The target is a cysteine desulfurase from Lactobacillaceae, or possibly one domain of it: MMAFNEVVRLKGDDHQYQLSSELKLFTLSDLGFTKTRNGNFEFKRSLDPNSPYLKKSIKLKVMIKQDLKSFKLSVVDGSELKEVDIFSTDKYENERTQFDFLMDNFILRKVFIKS

The starting design is a helical minibinder of 94 residues: HKTYEELKREINKLFKKLEKSAKKYLKDSKRFKEIVKAFYKAESLEDKILKFEEVLDLLEEKQTKEDKELQKIIKDFADDLDNAYWELLEIHSQ

Here is the predicted structure of the unmutated complex.
């Protein structure tokens, strides 16, 4: 489900994420989030460590609502039209490594809490 | 949340606005005219969204640091397109 939620679990992932209560606006800017026309904050990043071209790769998408209370989190294919389960098989080991790197940094910078 | 047909109607309306805004920069572009024709001939929302993005790609080629008006046009329509991608993901997850 792509609606804004307080807690998100990705397809195939055993863990879930929620926004940290310590989240600050300047942290989002530092991390590469950009403000959308609606005032929300969006982050997109390729999960292919060898090919950073955003349009062609499996990518992480994050949108945090303006009030910092809810968010969307998705891993999508190059077209952005389909979610991709990078967790259930060994096929996506490289993408999982990049995903973990990004999410660990978000946790360190107090954007997310992982549980 | 939106239905597929509601989203397609919104994309058609947004594209008319994009086409009007883009004309100042792309009026002499053969590629622009071809993309516009392809947009209106496309039957699927997915194909329409791809053509919408192709116009933004052309506008990005015209972008300069000094042209703040073009920068805003690109950003605003890119945000609209991104929202359409999120909505379509929601529809497809049904």
């Amino acid at each position: 489900m792509m609606a804004f939620n307080e807690v998100v679990r990705l397809k195939g992932d055993d863990h879930q994420y929620q926004l940290s209560s310590e989240l600050k606006l300047f942290t989002l800017s530092d991390l590469g989030f950009t403000k959308t026309r609606n005032g929300n904050f969006e982050f997109k990043r390729s999960l292919d460590p060898n090919s950073p071209y955003l349009k062609k790769s499996i990518k992480l998408k994050v949108m945090i609502k303006q009030d910092l209370k809810s968010f969307k989190l998705s891993v999508v294919d190059g077209s952005e039209l389909k979610e991709v389960d990078i967790f259930s098989t060994d096929k996506y080991e490289n993408e999982r490594t990049q995903f973990d790197f990004l999410m660990d940094n978000f946790i360190l910078r107090k954007v997310f809490i992982k549980s | 949340h939106k239905t597929y047909e509601e989203l397609k109607r919104e994309i058609n309306k947004l594209f008319k606005k994009l086409e009007k805004s883009a004309k100042k920069y792309l009026k002499d572009s053969k590629r622009f005219k071809e993309i516009v024709k392809a947009f209106y001939k496309a039957e699927s929302l997915e194909d329409k969204i791809l053509k919408f993005e192709e116009v933004l790609d052309l506008l990005e080629e015209k972008q300069t640091k000094e042209d703040k008006e073009l920068q805003k046009i690109i950003k605003d329509f890119a945000d609209d397109l991104d929202n359409a991608y999120w909505e379509l993901l929601e529809i497809h997850s049904q």

The site on the target combines strands and loops. The strands supply residues such as Thr36, Glu42, Lys44, Lys61, Met63 and Lys72 to Ser74. The loops supply Met1 to Ala3, Arg37 and Ser79 to Glu83, while Lys55 sits in a helix.

All structures and outcomes here are computed predictions, not measurements. Each trial edits the template, meaning the best design so far, and is compared with it. The first template is the starting design, which cannot be placed reliably on the target.

Does asparagine in place of Asp80, in the binder's fourth helix, strengthen or weaken the predicted complex? With the starting pose unsettled, Asp80 has no known partner.

It weakens it, and the template stays. The edit removes a negative charge while keeping nearly the same shape, but the variant's placement is also uncertain, so no contact explains the result.

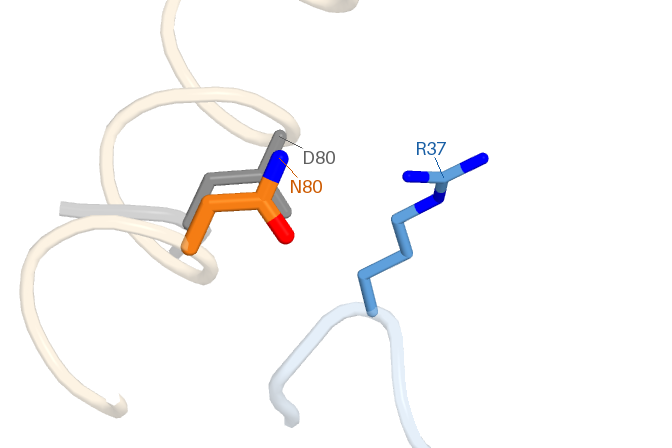
Asparagine in place of binder Asp80 is shown with target Arg37, with the old side chain in gray, the new one in orange and the target in blue. Each close-up shows one of several predicted models, with close polar atoms joined by dashes; the discussion ignores those that don't recur across predictions.

Which way does predicted binding move with valine in place of Leu89, further along the same helix? The leucine's contacts are likewise unknown.

Downward, so leucine stays. The variant finds no dependable pose. Valine is shorter and less suited to a helix, and either property might matter, though that is an inference from general chemistry alone.

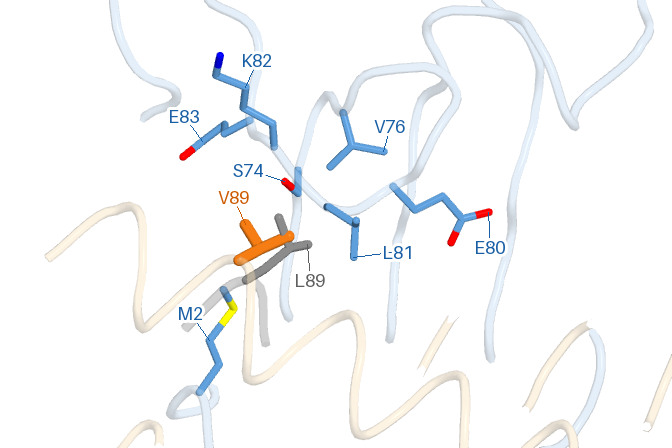
Valine in place of binder Leu89 is shown with target Met2, Ser74, Val76 and Glu80 to Glu83.

Does glutamine in place of Asp79, another fourth-helix residue with no assignable partner, weaken or strengthen the modelled association?

It weakens it, and the edit is dropped. A short acid becomes a longer, neutral amide, but the binder's position remains too uncertain to say why that hurts.

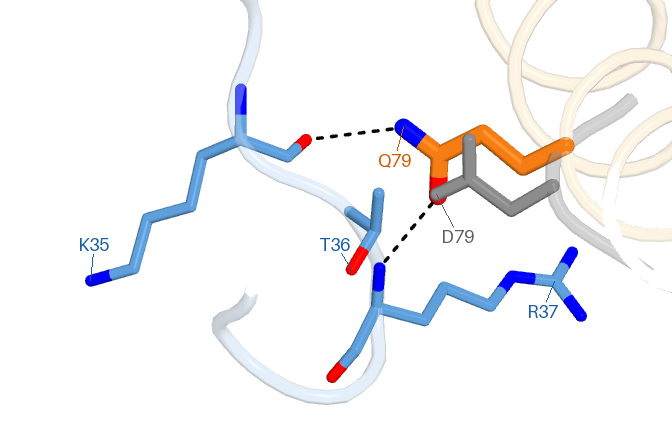
Glutamine in place of binder Asp79 is shown with target Lys35, Thr36 and Arg37.

Ser93 lies at the end of the binder's fourth helix, also without known contacts. With arginine in place of Ser93, is the binder expected to bind less well than the template?

No, it is predicted to bind better, and this variant becomes the template. The binder now takes a credible pose, with Arg93 lying against target Glu83 and forming a salt bridge to it. The long, positive side chain probably supplies an anchor that a small, neutral serine cannot.

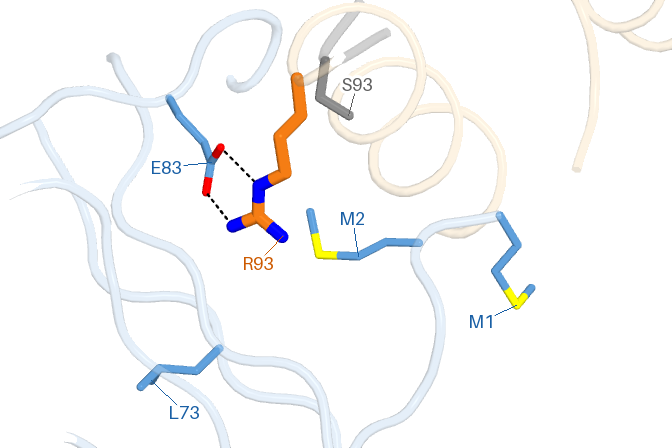
Arginine in place of binder Ser93 is shown with target Met1, Met2, Leu73 and Glu83.

In the binder's third helix, Glu53 only grazes target Lys55. Does arginine in place of Glu53 strengthen or weaken the computed complex?

It strengthens it, and Arg53 is carried forward. The arginine also just brushes Lys55, and a positive charge near a lysine hardly explains a gain. Elsewhere, binder Ile49 settles against target Leu81, while target Glu42 loses its hydrogen bond to binder Trp86 and comes near the like charge of binder Asp79. The benefit may come from a small shift of the whole interface.

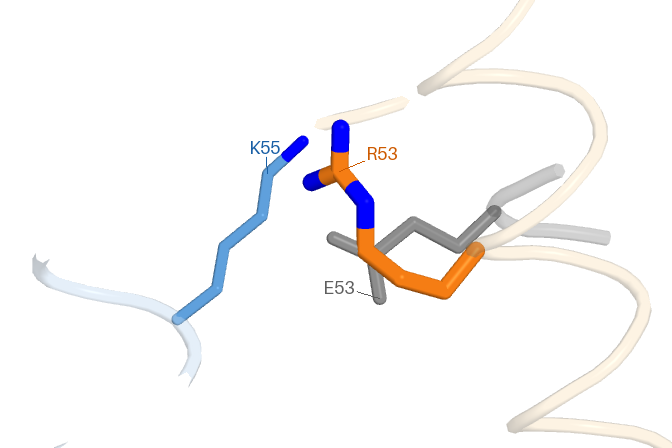
Arginine in place of binder Glu53 is shown with target Lys55.

Trp86, in the binder's fourth helix, rests against target Met2, Lys61, Met63, Lys72, Leu73 and Ser74. In which direction, if any, does valine in place of Trp86 move predicted binding?

Sharply downward, and tryptophan stays. The variant can no longer be placed with confidence. The broad indole ring likely covers a surface of methionines and lysine carbon chains that valine is much too small to span.

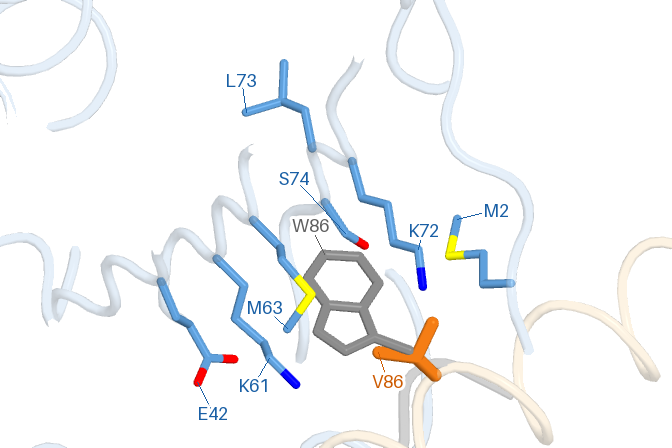
Valine in place of binder Trp86 is laid onto the template's pose, with target Met2, Glu42, Lys61, Met63 and Lys72 to Ser74.

Glu46, early in the binder's third helix, leans on target Leu81. Does valine in place of Glu46 weaken or strengthen the predicted association?

It weakens it, leaving the template unchanged. Valine hardly reaches Leu81, binder Leu50 loses its packing on that same residue, and the salt bridge from binder Asp82 to target Lys44 disappears. Something about glutamate, perhaps its reach or its charge, seems to help seat this helix.

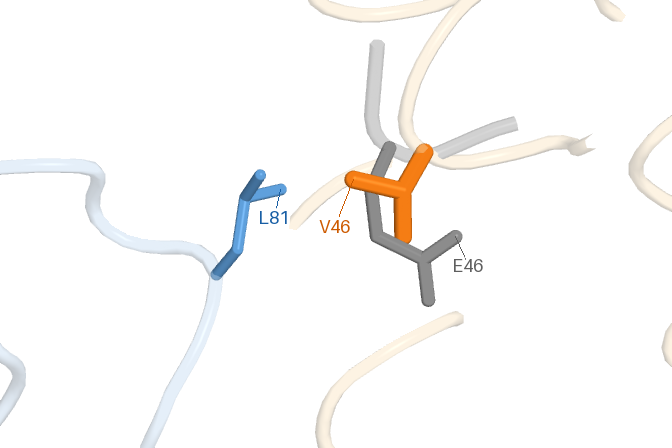
Valine in place of binder Glu46 is shown with target Leu81.

With leucine in place of Glu46, the same neighbor of target Leu81, is the binder predicted to bind less well than the template?

Yes, far less well, and the edit is discarded. No trustworthy pose remains from which to read contacts. Leucine is longer than valine and favors helices, so reach and hydrophobicity together appear insufficient here.

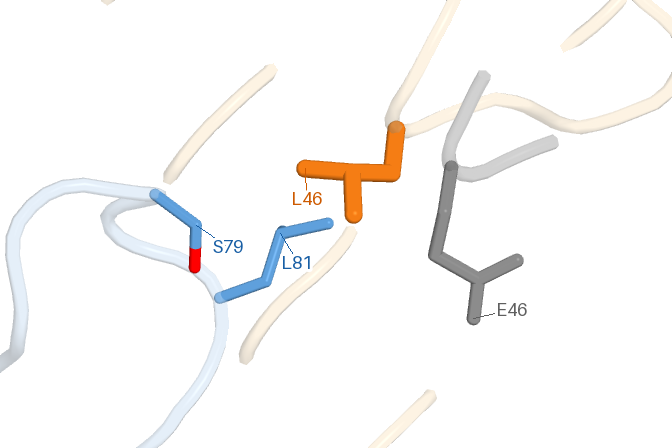
Leucine in place of binder Glu46 is shown with target Ser79 and Leu81.

Does lysine in place of Glu46, reversing the charge beside target Leu81, strengthen or weaken the modelled complex?

It weakens it greatly, and Glu46 stays. The pose again becomes uncertain. Valine, leucine and lysine all remove the negative charge, which suggests that the acid itself matters, possibly by stabilizing the start of the helix. The contacts alone do not show why.

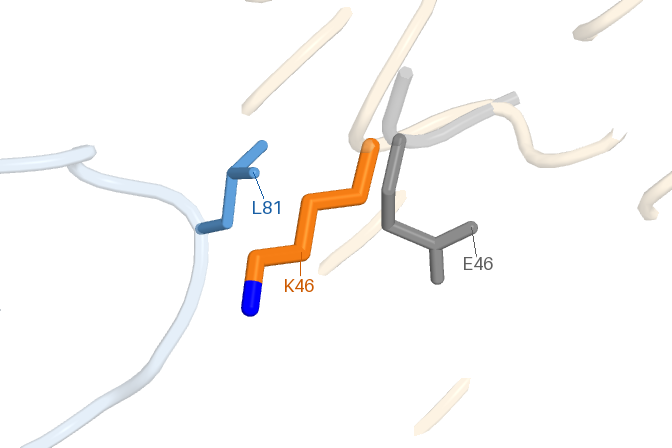
Lysine in place of binder Glu46 is laid onto the template's pose, with target Leu81.

In the current template, binder Asp80 forms a salt bridge with target Arg37. Which way does predicted binding go with glutamine in place of Asp80?

Neither way to any clear degree, so the template keeps aspartate. Glutamine lies against Arg37 without the charge pairing, and binder Asp82 loses its bridge to target Lys44. Packing may make up for the lost attraction. The earlier setback with asparagine involves both a shorter side chain and a different template, so it need not reflect charge alone.

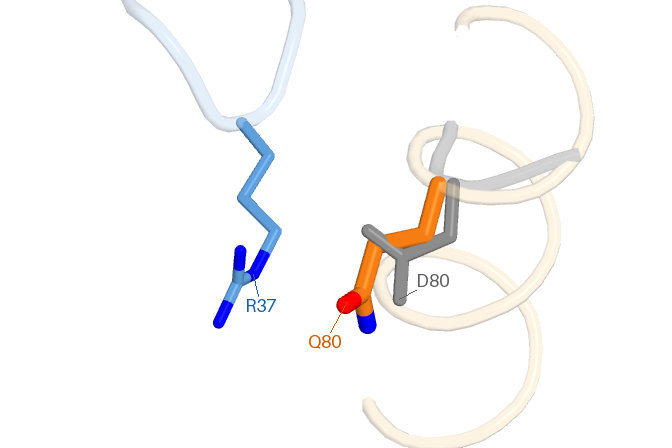
Glutamine in place of binder Asp80 is shown with target Arg37.

Binder Arg93 now rests on target Met2 and pairs with target Glu83. Does valine in place of Arg93 weaken or strengthen the computed association?

It weakens it, and arginine is retained. Valine makes only glancing contact with Glu83. Since serine also does worse than arginine, this position probably rewards length, positive charge or both.

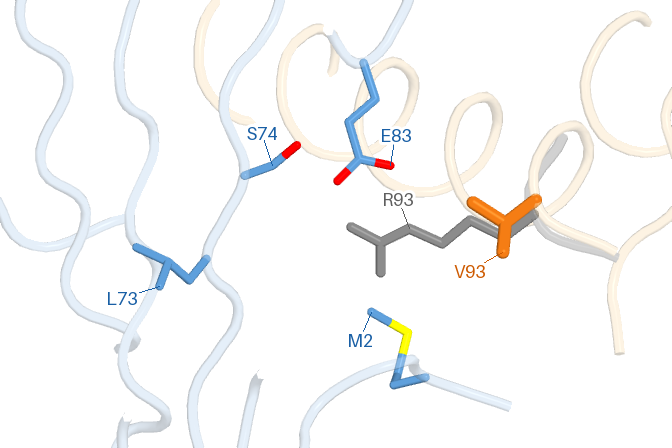
Valine in place of binder Arg93 is shown with target Met2, Leu73, Ser74 and Glu83.

Tyr85, in the binder's fourth helix, presses against Glu80 and Leu81 in a target loop. With glutamine in place of Tyr85, is the binder expected to bind less well than the template?

No, it is predicted to bind far better, and this becomes the template. Gln85 only skims target Lys61, Ser79, Glu80 and Leu81. Around it, binder Trp86 regains its hydrogen bond to target Glu42, and binder Leu88 meets target Leu81. Binder Asp79 is no longer close to the like charge of Glu42, although the bridge from binder Asp82 to target Lys44 is lost. The bulky ring may have been preventing its neighbors from fitting well.

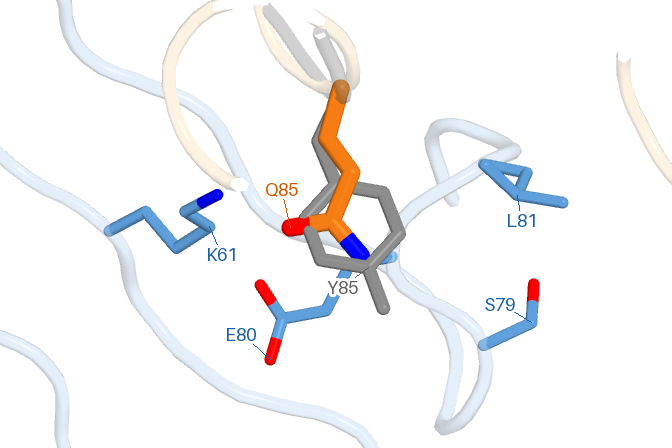
Glutamine in place of binder Tyr85 is shown with target Lys61, Ser79, Glu80 and Leu81.

His92, near the end of that binder helix, has marginal contact with target Leu81. Does lysine in place of His92 strengthen or weaken the predicted complex?

It does neither, and histidine stays. Lysine donates a hydrogen bond to the backbone of Leu81, but the gain may be offset by the cost of restraining a flexible side chain and displacing water.

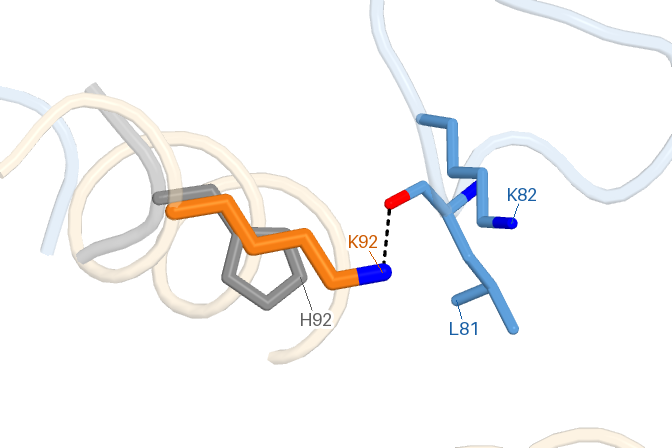
Lysine in place of binder His92 is shown with target Leu81 and Lys82.

Phe39, in the binder's second helix, makes no lasting contact with the target. How does predicted binding shift with tyrosine in place of Phe39?

It stays about level, and the edit is not kept. Tyrosine finds no regular partner either, although binder Gln85 gains a hydrogen bond to the backbone of target Ser79. The added hydroxyl is probably too far from the interface to matter.

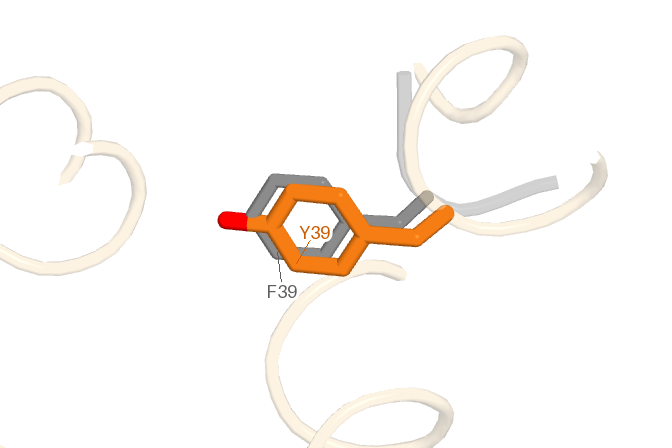
Tyrosine in place of binder Phe39 is shown with no target residue near enough to draw.

Glu60, in the binder's third helix, forms a salt bridge with target Lys55. Does phenylalanine in place of Glu60 weaken or strengthen the modelled association?

Neither, so the template holds. Phenylalanine has no consistent target contact. Meanwhile binder Arg53 hydrogen-bonds to the backbone of target Ser79, and binder Asp80 and Gln85 settle against target Arg37 and Leu81, respectively. Either the bridge contributes little or these adjustments compensate.

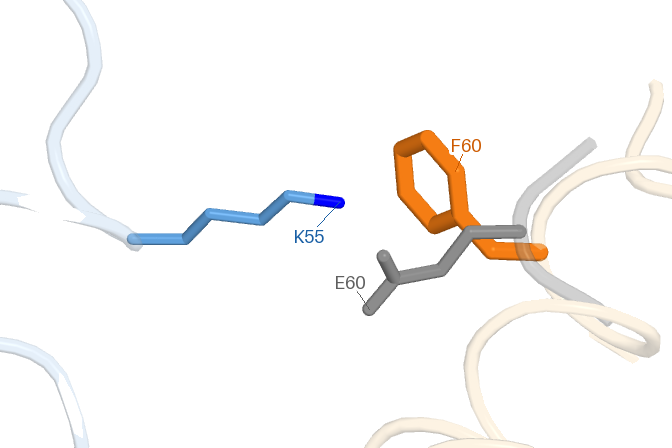
Phenylalanine in place of binder Glu60 is shown with target Lys55.

Binder Asp79 now sits against target Thr36 and Arg37 and hydrogen-bonds to the backbone of Arg37. With serine in place of Asp79, is the binder predicted to bind less well than the template?

Yes, less well, and aspartate stays. Serine scarcely reaches either residue and loses the hydrogen bond, while binder Lys75 loses its own bond to the backbone of target Lys35. Together with the earlier glutamine result, this suggests that aspartate's particular length and charge suit this edge of the site.

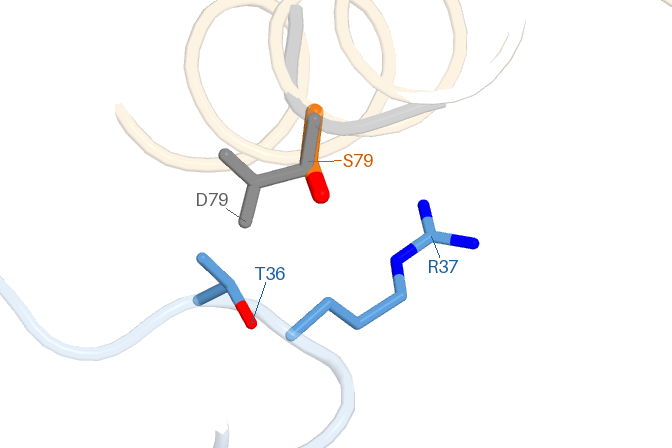
Serine in place of binder Asp79 is shown with target Thr36 and Arg37.

Asp82, in the binder's fourth helix, pairs with target Lys61 but lies near the negative charges of target Glu42 and Glu80. Which way does leucine in place of Asp82 move predicted binding?

There is no clear change, and the edit is not adopted. Leucine nestles against target Glu42 and Met63. Binder Leu50 meets target Ser79, and binder Arg53 gains a hydrogen bond to the backbone of target Gly78 and a salt bridge to target Glu80. These gains and the relief of repulsion plausibly balance the loss of the Lys61 bridge and of the hydrogen bond from binder Trp86 to Glu42.

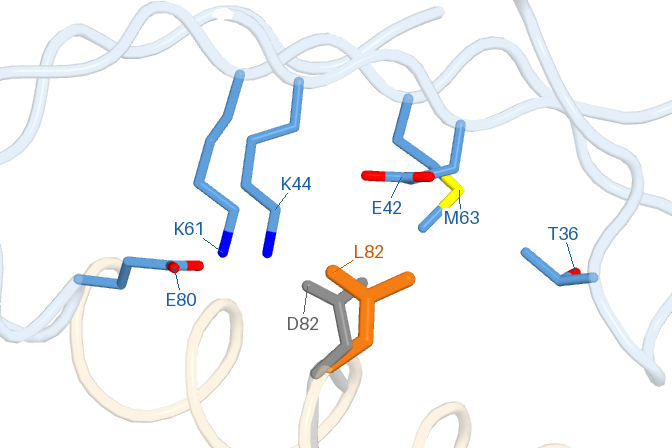
Leucine in place of binder Asp82 is shown with target Thr36, Glu42, Lys44, Lys61, Met63 and Glu80.

The best design overall carries arginine in place of Ser93, arginine in place of Glu53 and glutamine in place of Tyr85. Its interface is modelled with confidence, and it is predicted to bind far better than the starting design.

Its sequence is: HKTYEELKREINKLFKKLEKSAKKYLKDSKRFKEIVKAFYKAESLEDKILKFREVLDLLEEKQTKEDKELQKIIKDFADDLDNAQWELLEIHRQ

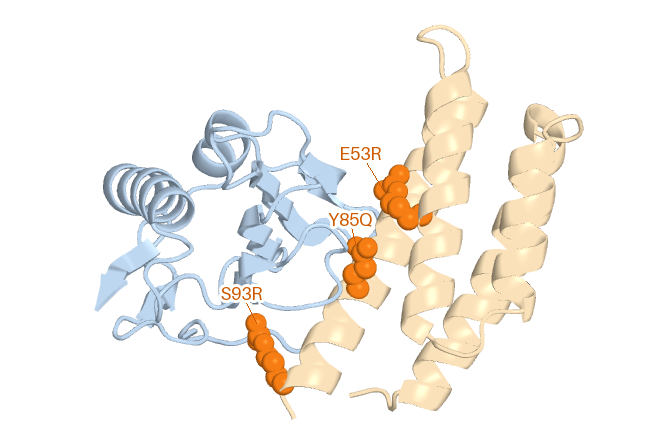
The final complex is shown with the target in pale blue, the binder in pale orange and the side chains that differ from the start as orange spheres.

What, then, does this target want from a binder? The predictions favor an interface carried mainly by the fourth helix. It has a broad tryptophan at 86 over target Met2, Met63 and their neighbors, an aspartate at 79 against the backbone of target Arg37, and a long, positive arginine at 93 for target Glu83. Target Leu81 is surrounded by binder Ile49, Leu50, Leu88 and Leu89, along with a glutamate at 46 that outperforms every replacement tried. Glutamine is much preferred to tyrosine at binder position 85, and arginine is preferred to glutamate at 53 for less evident reasons.

The predictions disfavor shrinking binder positions 86, 89 or 93 to valine, and giving up the acids at 46 or 79. Positions 39, 60, 82 and 92 tolerate the edits tried, as does 80 with glutamine, and new contacts there bring no clear predicted gain.